# Shaping a minibinder against a DUF559 protein

We begin with a helical minibinder of 78 residues, resting its first and third helices against a DUF559 domain-containing protein from unclassified Eubacteriales.

Target: MFYLEARELARKLRKEQTKSEKVFWEIVRGRKFCNLKFFRQHLIKIEYYGQERYFIADFYCEEKKIVIEIDGSIHDKTKEYDKLRDHLITTLGIKVIRIKNEELTAKEKLINTISQKLDVPLSFREGLGVSPR

Starting binder: SFLRERLAEFKESLRRIARRSGSLRFFEKLSEERGQNAQELIEKHGDDIDDEDKLQAILDAIENRFDAAFNDHLRRLQ

Modelled complex:
């Protein structure tokens, strides 16, 4: 997807969130989740065959270099598109975490899912706001 | 720094589009004429804003100031 098309689609998607996206956003917005800042419908620039292309991440956290994708959208891409997309995003040093709807039922379950995929206890360090003292 | 980084990405992307469409001179003129307004919004809101929705709304307002004139120009080239 080229820049102008991606930008307009991201603006539209921020206004027209799915039910599951709204649930996730209310958990994480305003640094409520482990003191991490998340952005909605974030443009990710990649290079594909010498051309700039853009993907739209459902949610993005720069501080941890993670993309969160809420699984279960019916307007979503084929499995092969998702594999290529995830691969290209990973080449930028960004991990892709897919979250199922049932994993959004409790904040603690969501923390465990993200922590497992990042291979560190995310909630204790970020959620406590640890100061170096 | 989110607002400044996103504005820089927006401008660079528009600049590349302007180059490919033969509109680079128009983009540079537009960037100068609208840059004052964008700078004012960044100065008013650029410090200590940690609200993701508010930062996005400010960026959208800046982008909209460019979009009307730039998209009209591209349309005229067709």
């Amino acid at each position: 997807m080229f820049y102008l098309e991606a930008r307009e689609l991201a603006r539209k998607l921020r206004k027209e969130q799915t039910k599951s996206e709204k649930v996730f956003w209310e958990i994480v917005r305003g640094r409520k989740f482990c003191n991490l800042k998340f952005f909605r419908q974030h443009l990710i620039k990649i290079e594909y065959y010498g051309q700039e292309r853009y993907f739209i991440a459902d949610f993005y956290c720069e501080e941890k270099k993670i993309v969160i994708e809420i699984d279960g959208s019916i307007h979503d891409k084929t499995k092969e598109y998702d594999k290529l997309r995830d691969h290209l995003i990973t080449t930028l040093g960004i991990k892709v975490i897919r979250i199922k709807n049932e994993e959004l039922t409790a904040k603690e379950k969501l923390i465990n899912t993200i922590s497992q995929k990042l291979d560190v206890p995310l909630s204790f360090r970020e959620g406590l706001g640890v100061s170096p003292r | 720094s989110f607002l400044r980084e996103r504005l820089a990405e927006f401008k660079e992307s528009l600049r590349r589009i302007a180059r490919r469409s033969g509109s680079l001179r128009f983009f540079e003129k537009l960037s100068e004429e609208r840059g004052q307004n964008a700078q004012e919004l960044i100065e008013k809101h650029g410090d200590d804003i940690d609200d993701e929705d508010k930062l996005q709304a400010i960026l959208d307002a800046i982008e909209n100031r460019f979009d009307a004139a730039f998209n009209d120009h591209l349309r005229r080239l067709q």

Every structure and change in binding you will meet is computed from predicted interfaces, not measured.

The binder's first helix lies over the target's Y3 and L4 and reaches F39. Its acidic third helix faces the target's R7, R11, R29 and R40, while a loop approaches R31 and K37. Each step mutates the best design so far.

## 1. F10L and E12R

Both sit in the binder's first helix, where F10 packs against the target's Y3 and R7 and E12 has no steady partner. With these mutations, the target is predicted to find the binder a far looser partner. No reliable pose emerges, so we cannot blame either one.

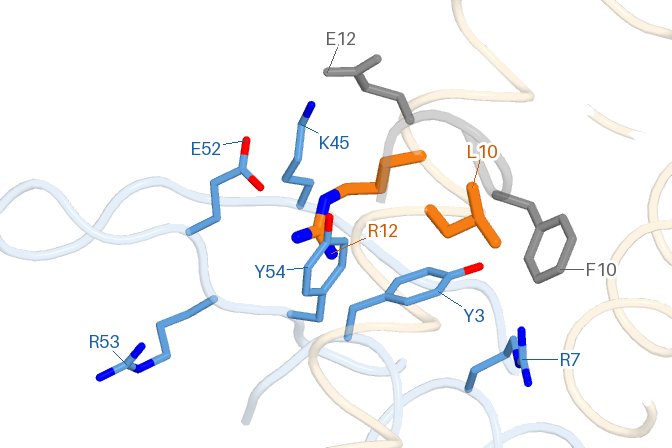
F10L and E12R are overlaid on the earlier pose near target Y3, R7, K45 and E52, with old side chains gray, new ones orange and target residues blue. Only one of the repeated predictions is pictured each time, with dashes for its possible hydrogen bonds; the text counts only contacts that most of the models share.

## 2. F10L, R16L, D50Q and D60E

F10L now comes with changes to the binder's salt bridges: R16 to the target's E52, D50 to R31 and K37, and D60 to R11. This variant performs far worse in the model than the starting design, and its placement is uncertain. Lost charge pairing may contribute.

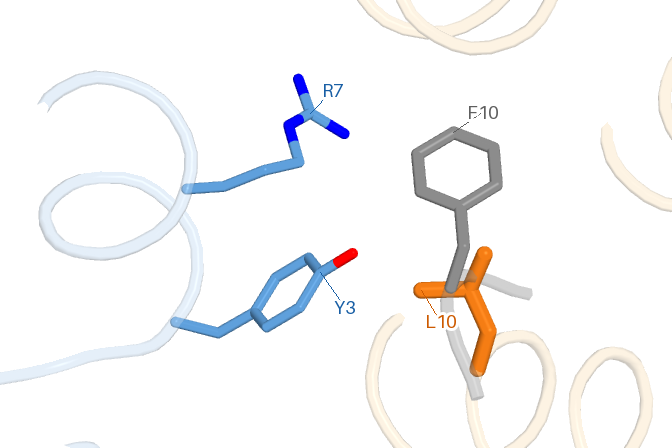
F10L is overlaid on the earlier pose beside target Y3 and R7.

## 3. E9D

We shorten a first-helix acid that has no steady target contact. The binder carrying E9D is predicted to underperform the starting design by a wide margin. It finds no convincing pose, which the contacts do not explain.

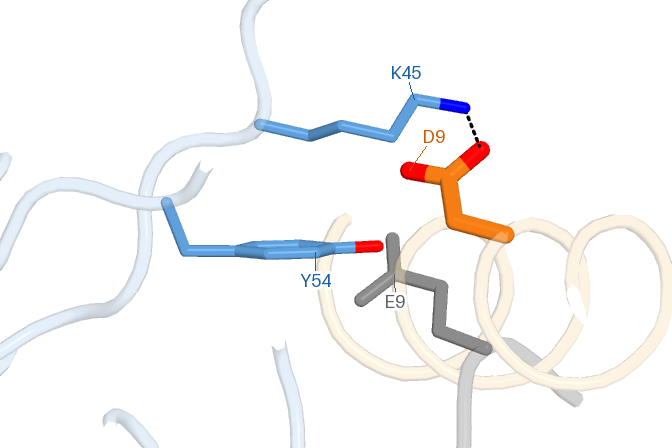
E9D is shown with target K45 and Y54.

## 4. F10L and Q56Y

F10L is paired with a third-helix mutation at Q56, which rests against the target's R14. This variant is predicted to be affinity-enhancing, and we carry both mutations forward.

L10 still touches the target's Y3. Y56 packs against R14 and R40 and hydrogen-bonds to the R40 backbone. A tyrosine can lie along arginine side chains while anchoring its hydroxyl, a plausible source of the gain, though it is not tested alone.

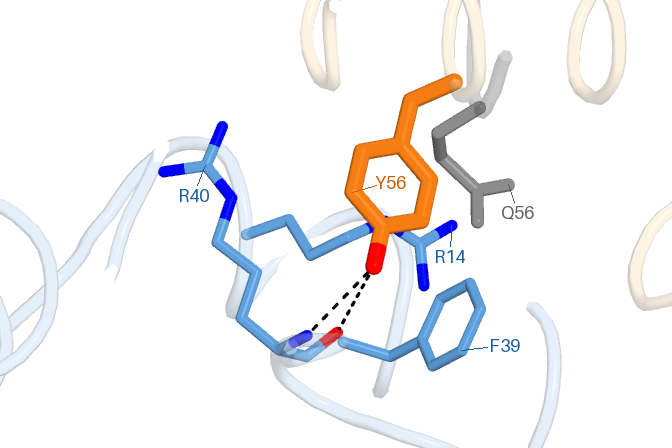
Q56Y is shown with target R14, F39 and R40.

## 5. D53L

The binder's D53, in the third helix, forms a salt bridge with the target's R40. The D53L variant is expected to lose much of its affinity, and the model cannot place it reliably. Leucine cannot answer the arginine's charge, so this single mutation suggests that the acid matters.

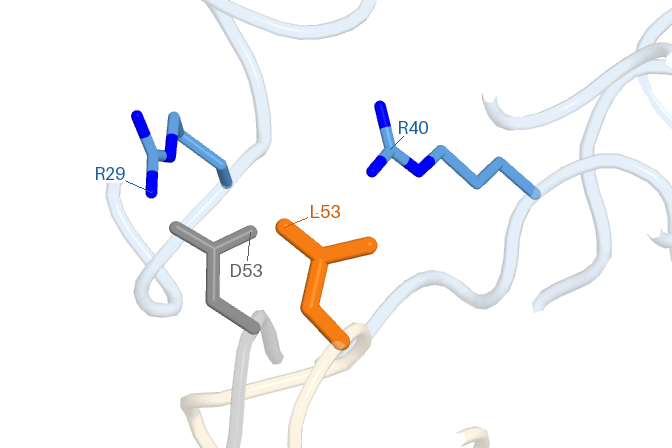
D53L is overlaid on the earlier pose near target R29 and R40.

## 6. N37R and N64D

The binder's N37, in the second helix, has no steady target contact, while N64, in the third, hydrogen-bonds to the target's R11. With both mutations, the target is predicted to find a tighter partner, so we keep them.

The binder's R37 stays clear of the target. D64 turns the hydrogen bond into a salt bridge, and D60 adds one to the target's R14. Extra negative charge on this basic face is the likelier explanation.

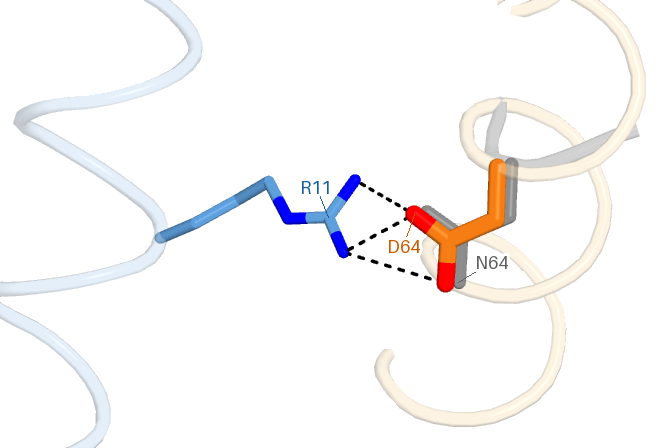
N64D is shown with target R11.

## 7. E9F, Y56W, D60Q and E63Q

By now the binder's E9 hydrogen-bonds to the target's Y54. Y56 holds the R40 backbone, D60 pairs with R11 and R14, and E63 with R7 and R11. The variant performs far worse in the model than the best design so far, with no dependable pose. Removing several acids and the tyrosine hydroxyl probably costs too much polar contact.

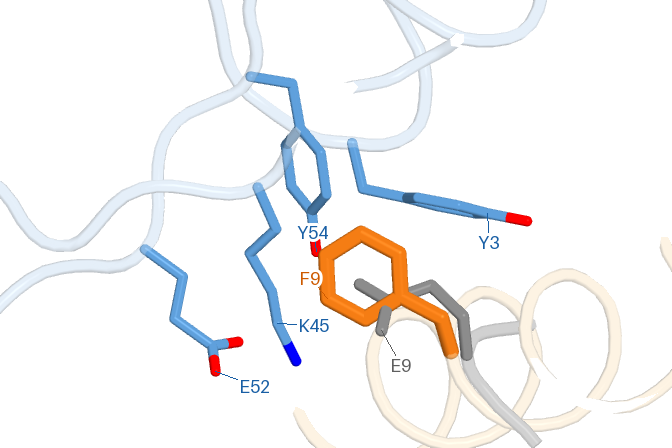
E9F is overlaid on the earlier pose among target Y3, K45, E52 and Y54.

## 8. E52K and Y56F

The binder's E52 lies against the target's W25 and R29 and hydrogen-bonds to the G30 backbone, while Y56 bonds to the R40 backbone. A binder carrying both mutations is predicted to fall far short of the best design so far. Its placement is unresolved. Lysine brings positive charge to a basic patch and phenylalanine lacks the hydroxyl, so either could be responsible.

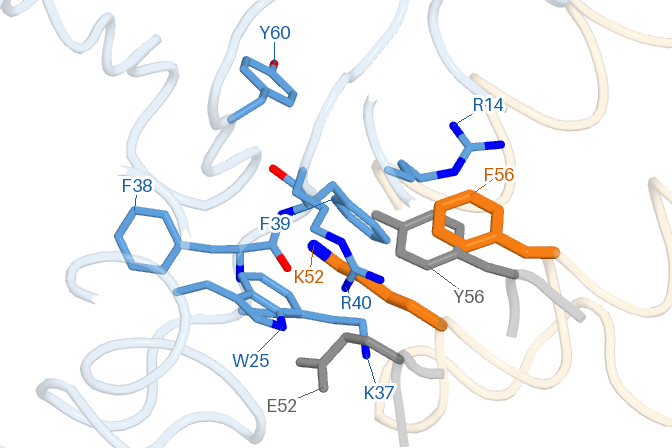
E52K and Y56F are overlaid on the earlier pose near target R14, W25, K37, F39 and R40.

## 9. Y56N and E63A

The binder's Y56 packs against the target's R14 and R40, and E63 bridges to R7 and R11. This variant is predicted to be strongly affinity-lowering, again without a trustworthy pose. Both replacements are smaller, and presumably give up aromatic packing and charge pairing together.

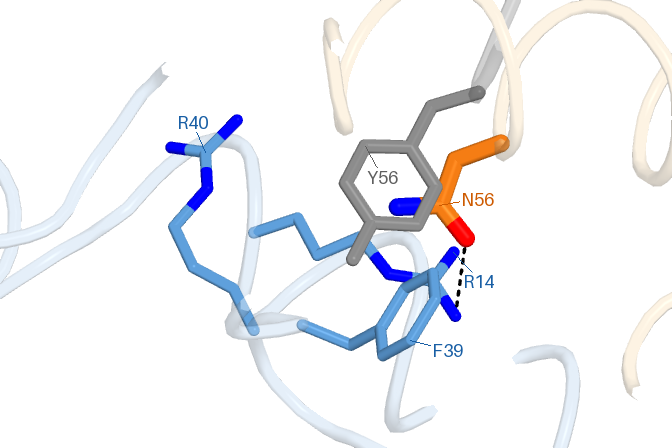
Y56N is shown with target R14, F39 and R40.

## 10. R6F, R16N, L59V and E63Q

The binder's R6 grazes the target's L43, and L59 grazes R14. R16 pairs with the target's E52, and E63 with R7 and R11. The variant is expected to lose a great deal of affinity.

The binder shifts, and F6, N16 and V59 make no steady contact. Q63 still touches the target's R7 but cannot form salt bridges, one possible cause among several.

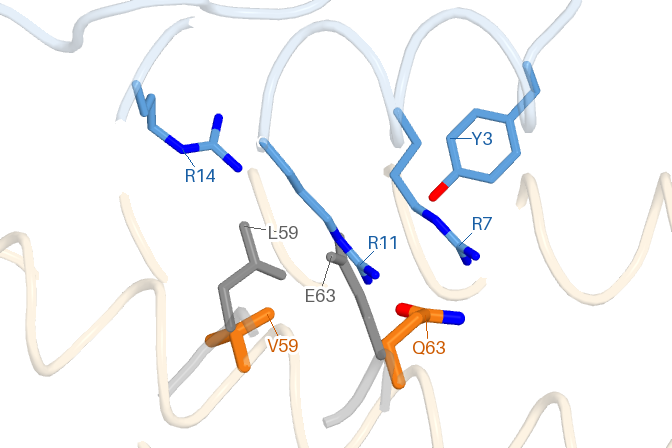
E63Q and L59V are shown with target Y3, R7, R11 and R14.

## 11. R16E and D50N

The binder's R16 forms a salt bridge with the target's E52, and D50, in the loop, forms one with R31. With these mutations, the target is predicted to find an essentially unchanged partner, and we adopt neither.

E16 has no steady contact, and N50 only brushes the target's G30, R31 and K37. Both salt bridges therefore seem dispensable here.

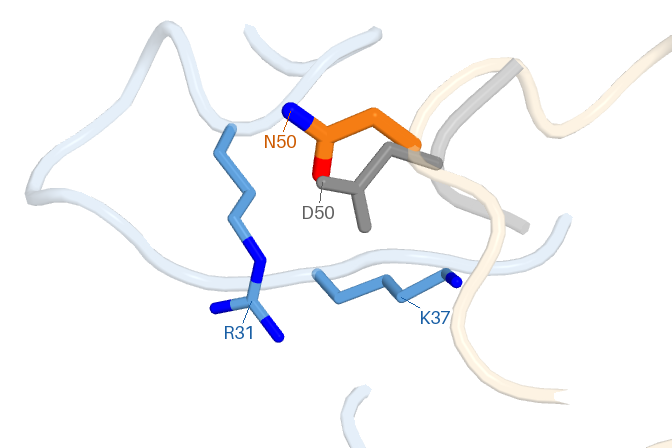
D50N is shown with target R31 and K37.

## 12. E9D

We revisit this mutation with the binder's E9 now packed against the target's Y54 and hydrogen-bonded to it. The variant performs better in the model than the best design so far, and takes its place.

D9 keeps the Y54 contacts, touches the target's Y3 and gains a salt bridge to K45. The shorter acid appears to fit this spot well. The same mutation fared badly in step 3, so its value seems to depend on the rest of the binder.

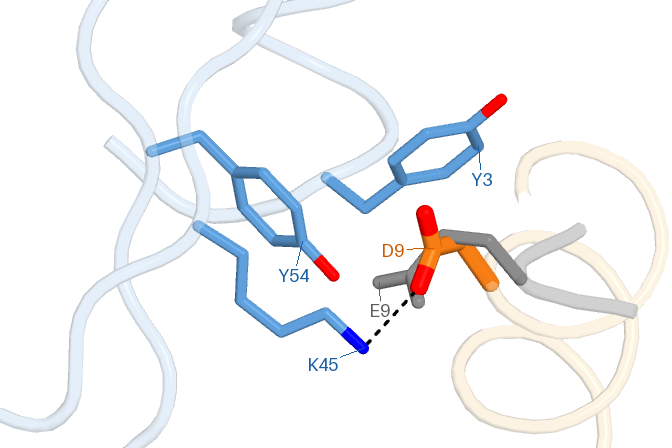
E9D is shown with target Y3, K45 and Y54.

## 13. R6M and D60E

The binder's R6 now rests on the target's Y3 and hydrogen-bonds to the L43 backbone, while D60 pairs with R11. Carrying both mutations, the binder is predicted to underperform the best design so far by a large margin.

The pose shifts, M6 has no steady contact, and D9 loses its hydrogen bond to the target's Y54. E60 bridges to R14 instead of R11. Methionine cannot replace arginine's hydrogen bond, but the longer acid could also be responsible.

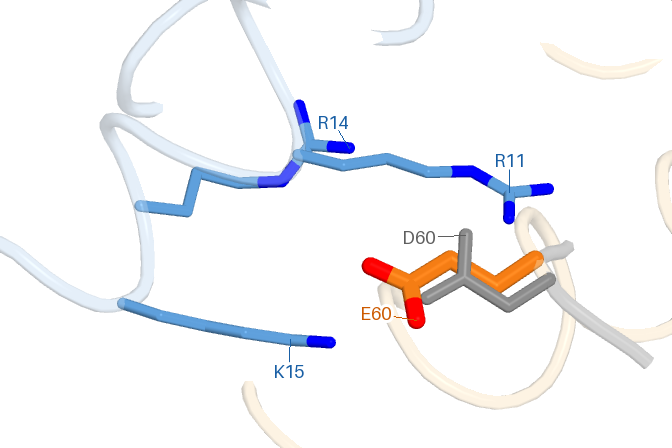
D60E is shown with target R11, R14 and K15.

## 14. L10F, K11I, I49S and D64N

The binder's L10 touches the target's Y3, and K11 has no steady partner. I49 bonds through its backbone to the target's K37, and D64 pairs with R11. This variant is predicted to be affinity-preserving, and we leave it aside.

F10 reaches the target's L4 as well as Y3, I11 stays uninvolved, and S49 keeps the backbone bond. N64 returns to a hydrogen bond with R11. Added packing may offset the lost charge, or each change may matter little.

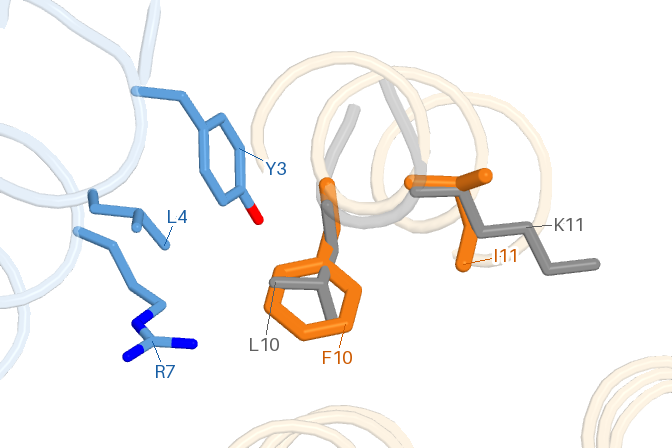
L10F and K11I are shown with target Y3, L4 and R7.

## 15. E12R, R16H, S21K and I49S

The binder's E12 just grazes the target's E52, with which R16 forms a salt bridge. S21 has no steady contact, and I49 bonds through its backbone to the target's K37. The variant is expected to gain affinity, and all four mutations go forward.

R12 takes over the salt bridge to the target's E52 and packs against it, despite the nearby positive K45. H16 and K21 make no steady contact, and S49 retains the backbone bond. Moving the arginine one helical turn may help, although E12R was also part of the loss in step 1.

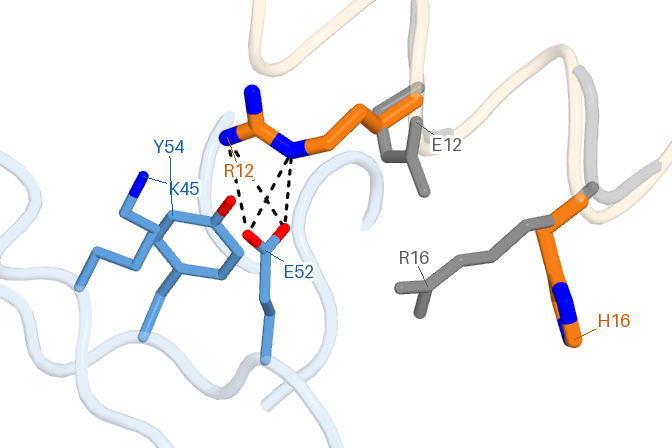
E12R and R16H are shown with target K45, E52 and Y54.

## 16. F2T, S13L, I17L and D67E

The binder's F2 packs against the target's F39 and H42, S13 rests on Y3, I17 brushes L4, and D67 pairs with R7. With these mutations, the target is predicted to find a far looser partner.

T2 retains only the H42 contact, L13 meets L4 instead of Y3, L17 has no steady contact, and E67 keeps the salt bridge. Other binder contacts with the target's F39 and Y3 also disappear, suggesting that packing around these rings has suffered.

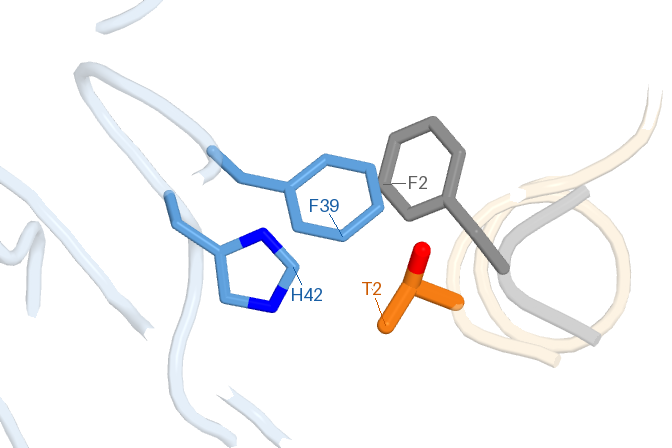
F2T is shown with target F39 and H42.

## What this target wants

The best design overall comes from step 15. It carries E9D, F10L, E12R, R16H, S21K, N37R, I49S, Q56Y and N64D, and is predicted to bind far better than the start, with a confidently modelled interface.

Final binder: SFLRERLADLKRSLRHIARRKGSLRFFEKLSEERGQRAQELIEKHGDDSDDEDKLYAILDAIEDRFDAAFNDHLRRLQ

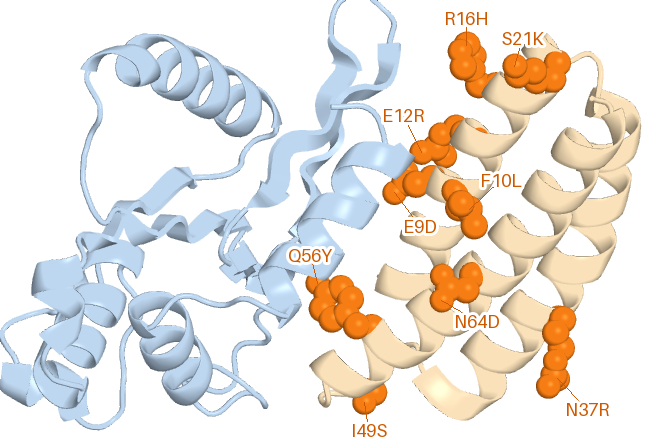
The final complex shows the target in pale blue, the binder in pale orange and the side chains that differ from the start as orange spheres.

The predictions favor an acidic third helix, with D53 facing the target's R40, D60 and D64 facing R11, and E63 and D67 facing R7. Among these acids, they favor a tyrosine at 56 that packs against the target's R14 and F39 and bonds to the R40 backbone, with the binder's E52 resting on W25.

On the first helix, they favor an aromatic residue at 2 over the target's F39 and H42, and arginine at 6 reaching the L43 backbone. Once the other contacts are in place, aspartate at 9 suits the target's K45 and Y54, and arginine at 12 suits its E52. Leucine or phenylalanine at 10 can cover the target's Y3, while binder positions 16, 49 and 50 appear more forgiving.

The clearest thing to avoid is trading the binder's D53 for a hydrophobic side chain. Variants that replace F2, R6, E52, Y56, D60 or E63 also fare badly in the predictions, though always alongside other mutations, so those cautions are less certain.